Interviewer: The target is uroporphyrinogen-III synthase from Spongiibacteraceae, possibly just one domain of it, and the binder is a 74-residue minibinder. What are the two sequences?

Designer: Here they are.
Target: MAIKNPPDLRGLRILVTRPPGRADTLLQALAAAGAVCSHLPLMQIDALAEPEHLDIIRLTRSRIMDLDNYRRIIFISVNAVEYGMALIDEFWPQWPQRLSAYAIGEATAAALQQWGITCQSAGGAMNSESLLGHKELQNLDHDKVLIVRGLGGREALATSLRERGAVVDYAECYQRKSPTLEHGELHALLVKQQINAVCLNSGETLDYFYQHCPPTSCSETLALVLPGQRVAGLASELGYTRIIQAENAGTAATLAALGKMDERI
Starting binder: MSRGPEMSPDFLRRLMDIFRRLDDPEKAERVRRSPGDKEELERLIYDAAARAIRRGDQEMKEELLELDGELVAA

Predicted starting complex, target first:
């Protein structure tokens, strides 16, 4: 479905920071809305590496071999779907009948749909807190739950599910790496391209941005577009003053947030 | 020439038996010939596991999960 009444973003000069290969939809949508865009990834997504992650790779494959003994599987991002479903497809020609799938984020649910997997978590403003509000996830006594994610990450979701009685395992299928930027490279790009808004997709990208362009070294008129209240709050705590909260990290939510900006200089 | 510890005769017999039940005597022979080659044994376990799952053979799948755990622990 086309974006209803797409916003007018003329005058915005936007830096998109999504990983390589994951920015095209957003860049195209922003350009169609009249923005001038630059792309500098502040995160990259890599396969797990041998021999460094061999034990994790083996554990994840073992859990995927045992997939039909899980009641619920949660994909936390599009990356989790991409890497996780590639592994599942190696072993499972048909989805296990009793396995319910959940997605965090509308793009994640859409990615599952492309694999023919119907997601129990409906689209919209989905995050870990919203997922935990789902009726099916309130009482999980002894249910085995598999969370598909990258290496590392936050423990809050698993902790909450375990408090509800679940046996929670991770399937860690990829890693997130910060790219190597030369000193001053980010700042020089912001100045050269006259960037007035930066789209950051996560707390991790925000932290990396802060390391390279803390509030004291960037323009006070620079807007940061951040997904959700928690990440926007983190940016405020770091000292950024022009913070635009998007409902989530998806393309539609990002455009909506930018369209609602106070455009007064 | 990398040499890991050889897997036990019991381990090898159990994995060879799985390949015989899959009607794959060639891979059963590869197991027999690879008692210390953990990479080869791992590839063979994964192959058998995907086939067991495809057939809906739960007992074979569980045997393979046990063998995988033994290989990792060795």
């Amino acid at each position: 479905m086309a974006i209803k009444n797409p916003p007018d973003l003329r005058g915005l000069r936007i830096l998109v920071t999504r990983p390589p290969g994951r920015a095209d939809t957003l860049l195209q949508a922003l350009a169609a809305a009249g923005a001038v865009c630059s792309h500098l990834p502040l995160m990259q997504i890599d396969a797990l590496a041998e021999p460094e992650h061999l034990d994790i790779i083996r554990l994840t494959r073992s859990r995927i071999m045992d997939l039909d003994n899980y009641r619920r599987i949660i994909f936390i991002s599009v990356n989790a779907v991409e890497y996780g479903m590639a592994l599942i497809d190696e072993f499972w020609p048909q989805w296990p009948q009793r396995l319910s799938a959940y997605a965090i984020g509308e793009a994640t649910a859409a990615a599952l749909q492309q694999w023919g997997i119907t997601c129990q978590s409906a689209g919209g403003a989905m995050n870990s807190e919203s997922l935990l509000g789902h009726k099916e996830l309130q009482n999980l006594d002894h249910d085995k739950v598999l969370i598909v994610r990258g290496l590392g990450g936050r423990e809050a979701l698993a902790t909450s599910l375990r408090e509800r009685g679940a046996v929670v395992d991770y399937a860690e299928c990829y890693q997130r790496k910060s790219p190597t930027l030369e000193h001053g490279e980010l700042h020089a790009l912001l100045v050269k391209q006259q960037i007035n808004a930066v789209c950051l997709n996560s707390g991790e990208t925000l932290d990396y941005f802060y390391q390279h362009c803390p509030p004291t070294s960037c323009s006070e008129t620079l807007a940061l577009v951040l997904p959700g209240q928690r990440v926007a709050g983190l940016a405020s705590e770091l000292g950024y003053t022009r913070i635009i909260q998007a409902e989530n990290a998806g393309t539609a939510a990002t455009l909506a947030a930018l369209g609602k900006m106070d455009e007064r200089i | 020439m990398s040499r890991g510890p050889e897997m036990s005769p019991d381990f090898l017999r159990r994995l060879m038996d799985i390949f015989r039940r899959l009607d794959d005597p060639e891979k059963a022979e590869r197991v027999r010939r690879s008692p210390g080659d953990k990479e080869e044994l791992e590839r063979l376990i994964y192959d058998a596991a995907a086939r067991a799952i495809r057939r809906g053979d739960q007992e074979m799948k569980e045997e393979l999960l046990e063998l995988d755990g033994e290989l990792v622990a060795a």
Every structure and outcome we discuss is computed, not measured: the effects are what a structure prediction model leads us to expect, and real binding may differ.

Interviewer: Trial 1 makes two edits to the binder, I to K at position 53 in helix 3 and L to Y at position 65 in helix 4. How does it fare?

Designer: It scores below the baseline, which here is the starting binder, and is predicted to be deleterious. Position 53 trades an oily side chain for a charged one, and position 65 trades a compact oily one for a larger aromatic ring with a hydroxyl. The model cannot settle where the binder sits, before or after, so contacts offer no explanation. The baseline stays.

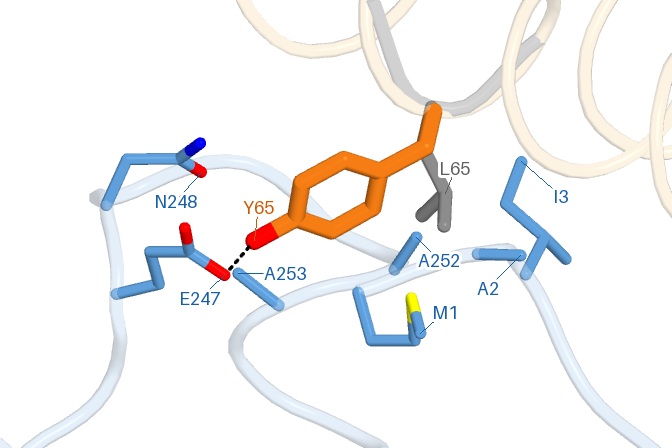
L to Y at position 65, with the old side chain gray, the new one orange and target residues including M1, I3, E247 and N248 blue. Here and below, any dashes link polar atoms that lie close in one sampled model; the discussion ignores those that don't recur across predictions.

Interviewer: Trial 2 stays in helix 4: K to Y at position 61 and D to L at position 68.

Designer: The pair is predicted to be deleterious and scores below the baseline. One edit removes a positive charge, the other a negative one, and both new side chains are largely oily. With no dependable placement for either version, the cause stays open, and neither edit can be blamed alone. Both are dropped.

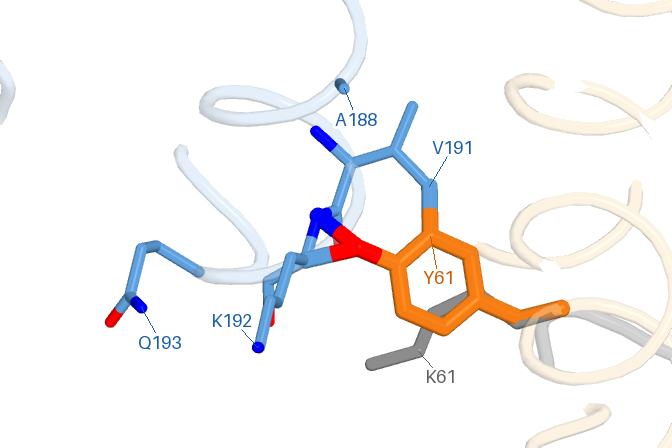
K to Y at position 61, drawn with A188, V191, K192 and Q193 of the target.

Interviewer: Trial 3 tries A to S at position 49 in helix 3, with K to V at position 61.

Designer: This too scores below the unchanged starting binder, so a deleterious effect is predicted. S adds a small polar hydroxyl at 49, while V takes away the charge and much of the length at 61. The binder's position remains uncertain in both versions, so the contacts say nothing about why.

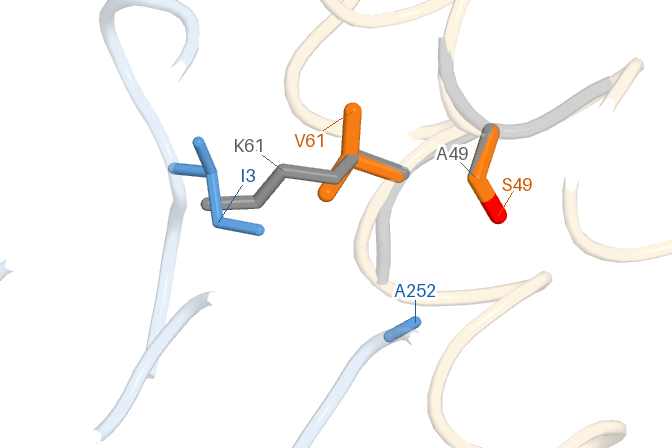
K to V at position 61 and A to S at position 49, drawn with I3 and A252 of the target.

Interviewer: And trial 4, with Y to H at position 46 and I to Q at position 53, both in helix 3?

Designer: Predicted to be deleterious; the score falls below the baseline. H is smaller and more polar than Y, and Q puts a polar amide where I is purely oily. Both edits make the helix less oily, which may contribute, but there is no reliable interface to test that against. The starting binder carries on.

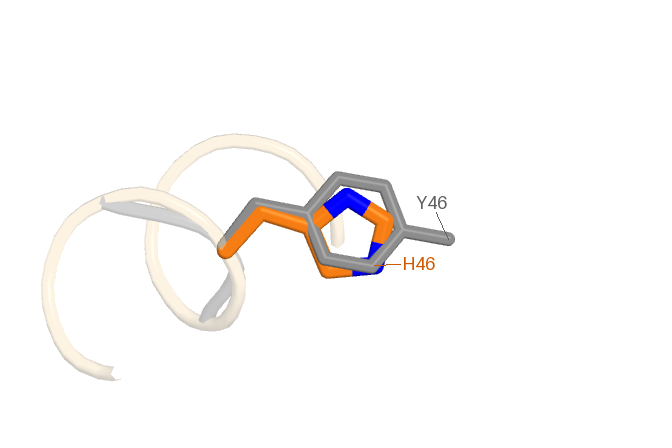
Y to H at position 46, with no target residue close enough to be drawn.

Interviewer: Trial 5 combines A to L at position 50 in helix 3 with Q to E at position 58 in helix 4.

Designer: It scores below the baseline and is predicted to be deleterious. L is much bulkier than A, and E brings a negative charge where Q is neutral. Either change could matter, yet the predicted placement is too uncertain to choose between them. Neither is kept.

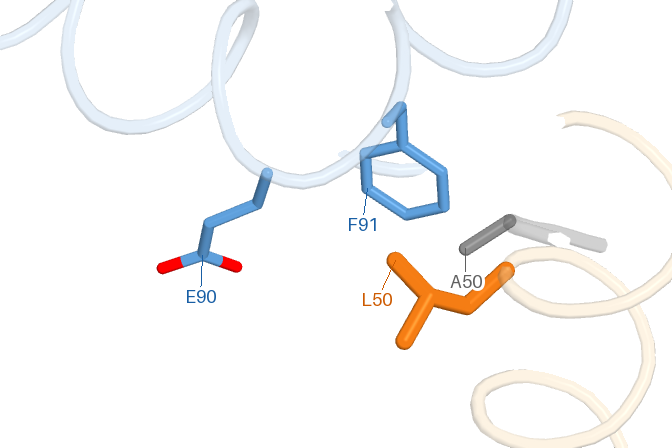
A to L at position 50, drawn with E90 and F91 of the target.

Interviewer: In trial 6, R to L at position 54 in helix 3 joins L to Y at position 65, an edit already seen in trial 1.

Designer: The outcome is again below the baseline, a predicted deleterious effect. R54 loses its positive charge and becomes oily, while 65 gains its aromatic ring. Y at 65 has now scored below with two different partners, which is suggestive but does not isolate it. The pose is no clearer than before.

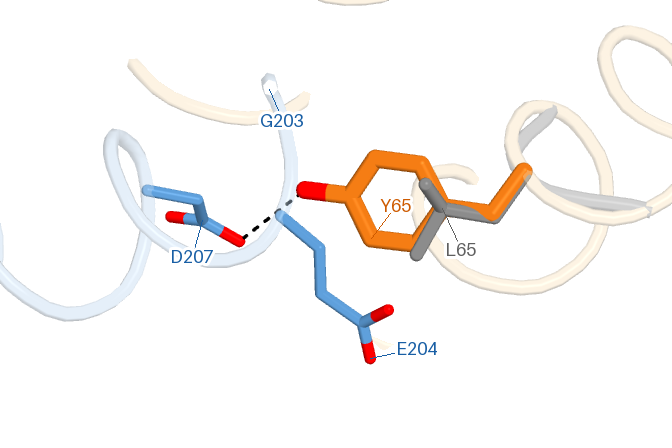
L to Y at position 65, drawn with G203, E204 and D207 of the target.

Interviewer: Trial 7 changes E to D at position 42 in helix 3 and K to E at position 61.

Designer: Deleterious, by prediction, with a score below the baseline. The edit at 42 keeps the negative charge on a shorter side chain; the one at 61 reverses the charge completely. The second is chemically the more drastic, but without a trustworthy pose that is no proof of blame. The baseline is still the starting binder.

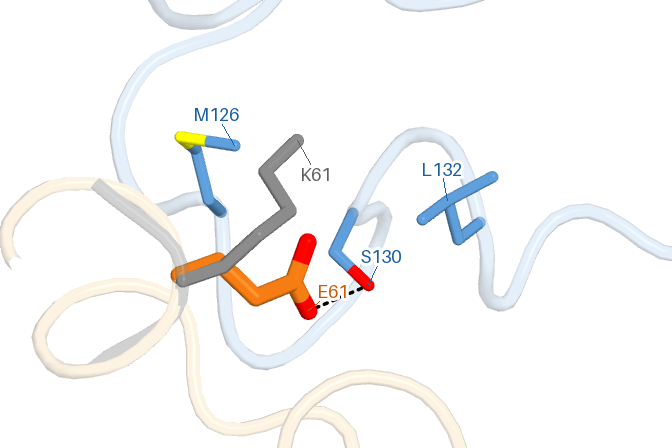
K to E at position 61, drawn with M126, S130 and L132 of the target.

Interviewer: Trial 8 has A to G at position 49 and L to E at position 65.

Designer: It scores below the baseline, so the pair is predicted to be deleterious. G has no side chain and tends to loosen a helix, and E replaces an oily group with a charged one. Either could hurt, though no confident contacts exist to say which does.

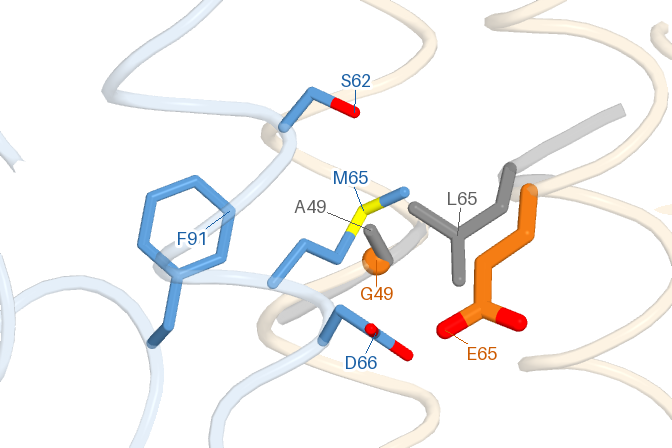
L to E at position 65 and A to G at position 49, drawn with S62, M65, D66 and F91 of the target.

Interviewer: Trial 9 pairs R to L at position 54 with L to F at position 64 in helix 4.

Designer: A score below the baseline, and a predicted deleterious effect. Position 54 loses its charge, and 64 swaps one oily side chain for a larger, aromatic one. Where these residues sit against the target is unresolved in both versions, so the result goes unexplained, and neither edit is carried forward.

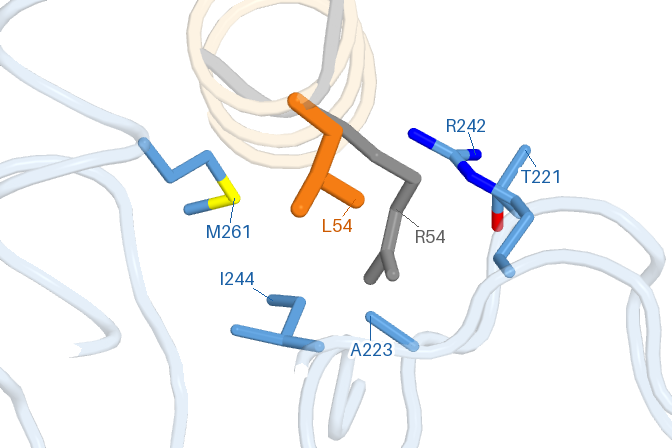
R to L at position 54, drawn with T221, A223, R242, I244 and M261 of the target.

Interviewer: Trial 10 puts E at both position 54, in place of R, and position 61, in place of K.

Designer: Predicted to be deleterious, scoring below the baseline. Two positive side chains become negative, a large swing in the binder's charge. That swing may well be unfavorable, but the uncertain pose gives no partner residues to confirm it.

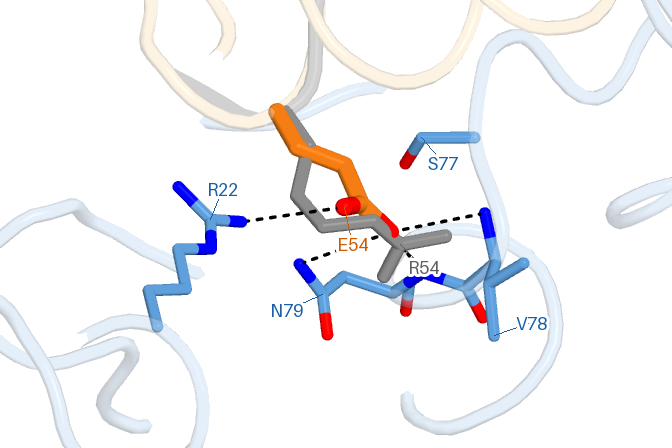
R to E at position 54, drawn with R22, S77, V78 and N79 of the target.

Interviewer: Trial 11 uses neutral polar residues in helix 4: K to Q at position 61 and L to N at position 65.

Designer: The result sits below the baseline and is predicted to be deleterious. Q keeps some of K's length without its charge, and N is smaller and more polar than L. As before, no settled interface shows which loss counts, so the starting binder remains the baseline.

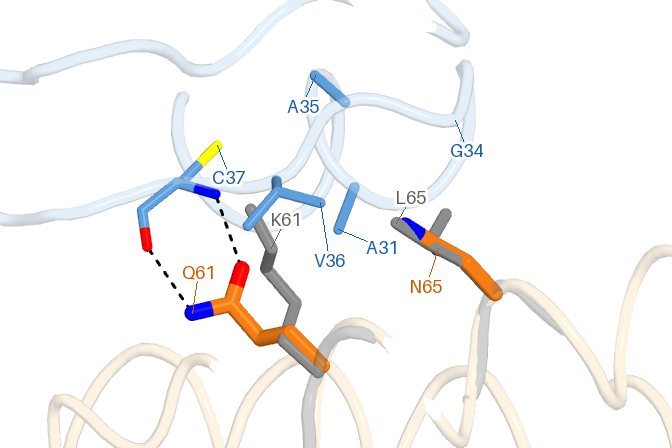
K to Q at position 61 and L to N at position 65, drawn with A31, G34, A35, V36 and C37 of the target.

Interviewer: Trial 12 makes E to P at position 6, in a loop, and brings back D to L at position 68, previously paired with Y at 61.

Designer: It scores far above the baseline and is predicted to be strongly beneficial. A clear predicted interface appears, in which L68 lies against the target's S62 and M65. An oily side chain probably suits M65 better than a charged D would. P6 has no steady contact with the target, but since the edits came together, its share is unknown. Both are carried forward in a new baseline.

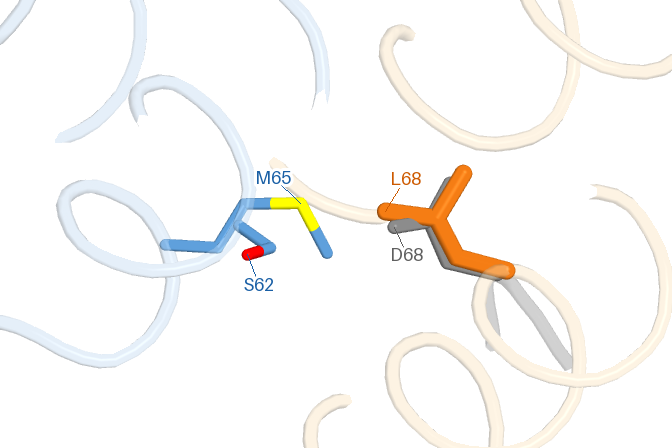
D to L at position 68, drawn with S62 and M65 of the target.

Interviewer: On that new baseline, trial 13 sets A to G at position 49 and I to Y at position 53.

Designer: The score drops far below the baseline, a strongly deleterious prediction. Before the edits, A49 touches the target's M65 and F91, and I53 nestles against M65, F91 and W92. Afterwards the confident placement is gone. Y's larger, more polar side chain may fit this oily patch poorly, though G at 49 could equally be responsible. Both revert.

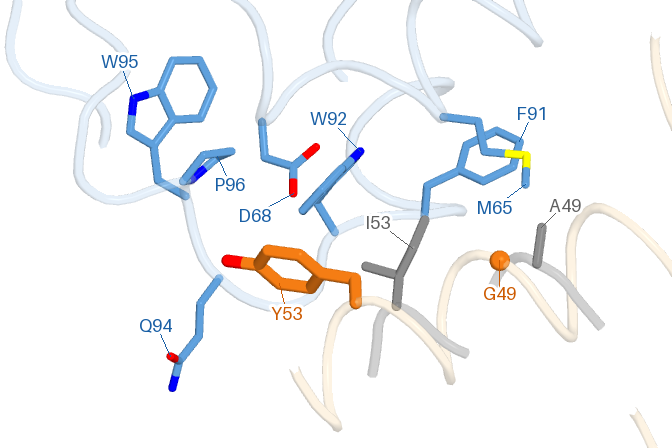
I to Y at position 53 and A to G at position 49, drawn with target residues including M65, F91, W92 and W95.

Interviewer: Trial 14 tries E to D at position 42 and I to F at position 53.

Designer: Again far below the baseline, and predicted to be strongly deleterious. F53 still meets M65, F91 and W92, while D42 keeps E42's salt bridge with the target's R58 and adds one with R61, though it also comes near the like-charged E50. Elsewhere, A49 loses M65, R54 trades P93 for E90 and a hydrogen bond to the backbone of D89, R43 gains a salt bridge with E50, and Q58 loses its hydrogen bond to D68. The larger ring may shift the helix and cost those contacts, but the pairing leaves that unproven.

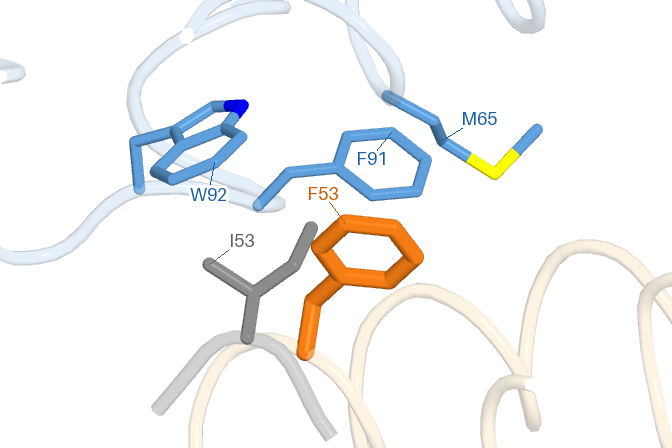
I to F at position 53, drawn with M65, F91 and W92 of the target.

Interviewer: Trial 15 edits E to A at position 42 and V to S at position 72 in helix 4.

Designer: This one scores above the baseline and is predicted to be beneficial. Surprisingly, contacts weaken: E42 had a salt bridge with the target's R58 and V72 leaned on the same residue, whereas A42 and S72 only graze it. Y46 also loses its contact with M65. The listed contacts do not explain the gain, and the two edits are not separated. Both join the baseline.

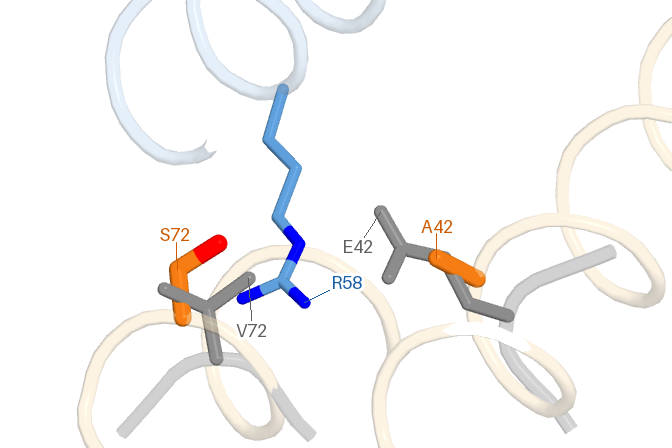
E to A at position 42 and V to S at position 72, drawn with R58 of the target.

Interviewer: Which design ends up best overall?

Designer: The trial 15 design, which carries P6, A42, L68 and S72 and scores far above the starting binder.
Final binder: MSRGPPMSPDFLRRLMDIFRRLDDPEKAERVRRSPGDKEELARLIYDAAARAIRRGDQEMKEELLELLGELSAA

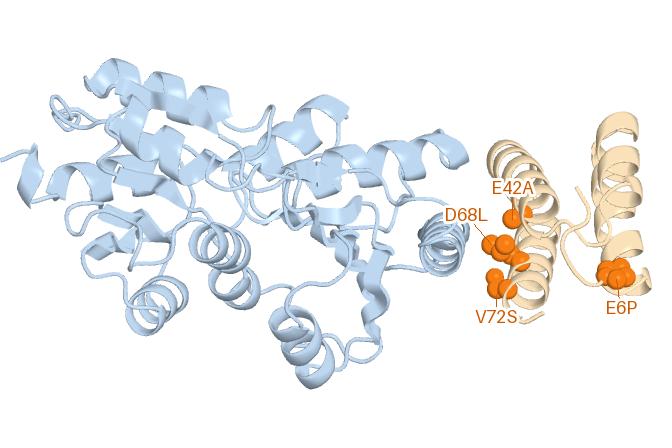
The whole predicted complex, with the target pale blue, the binder pale orange and the side chains that differ from the start shown as orange spheres.

Interviewer: What does this target want from a binder, then?

Designer: The predictions favor a mostly oily contact from helices 3 and 4, with charge placed selectively. At position 53, a compact oily I sits against the target's M65, F91 and W92; K, Q, Y and F all score below, each alongside another edit. Small A residues at 49 and 50 fit close to F91, and S or G at 49 and L at 50 fare worse in their pairs. Y46 covers R61 and F91.

In helix 4, L65 and L68 both meet S62 and M65. Y, E and N at 65 all score below in combination, so keeping L is the safer choice. L at 68 appears in one trial that scores below and one far above, so its benefit depends on its company or is not its own.

K61 forms salt bridges with the target's D66 and D68, which calls for a positive charge. Y, V, E and Q there all score below, again in pairs. Q58 hydrogen-bonds to D68, and a negative E in its place would likely be unwelcome.

What to avoid is polar or oversized side chains at 53, lost or reversed charge at 61, and the assumption that every salt bridge helps: the best design gives up the one from E42 to R58. E39 also still sits near the like-charged E50, an unresolved blemish. Most of these trials predate a confident pose and all change two residues, so single edits would be the way to firm up each lesson.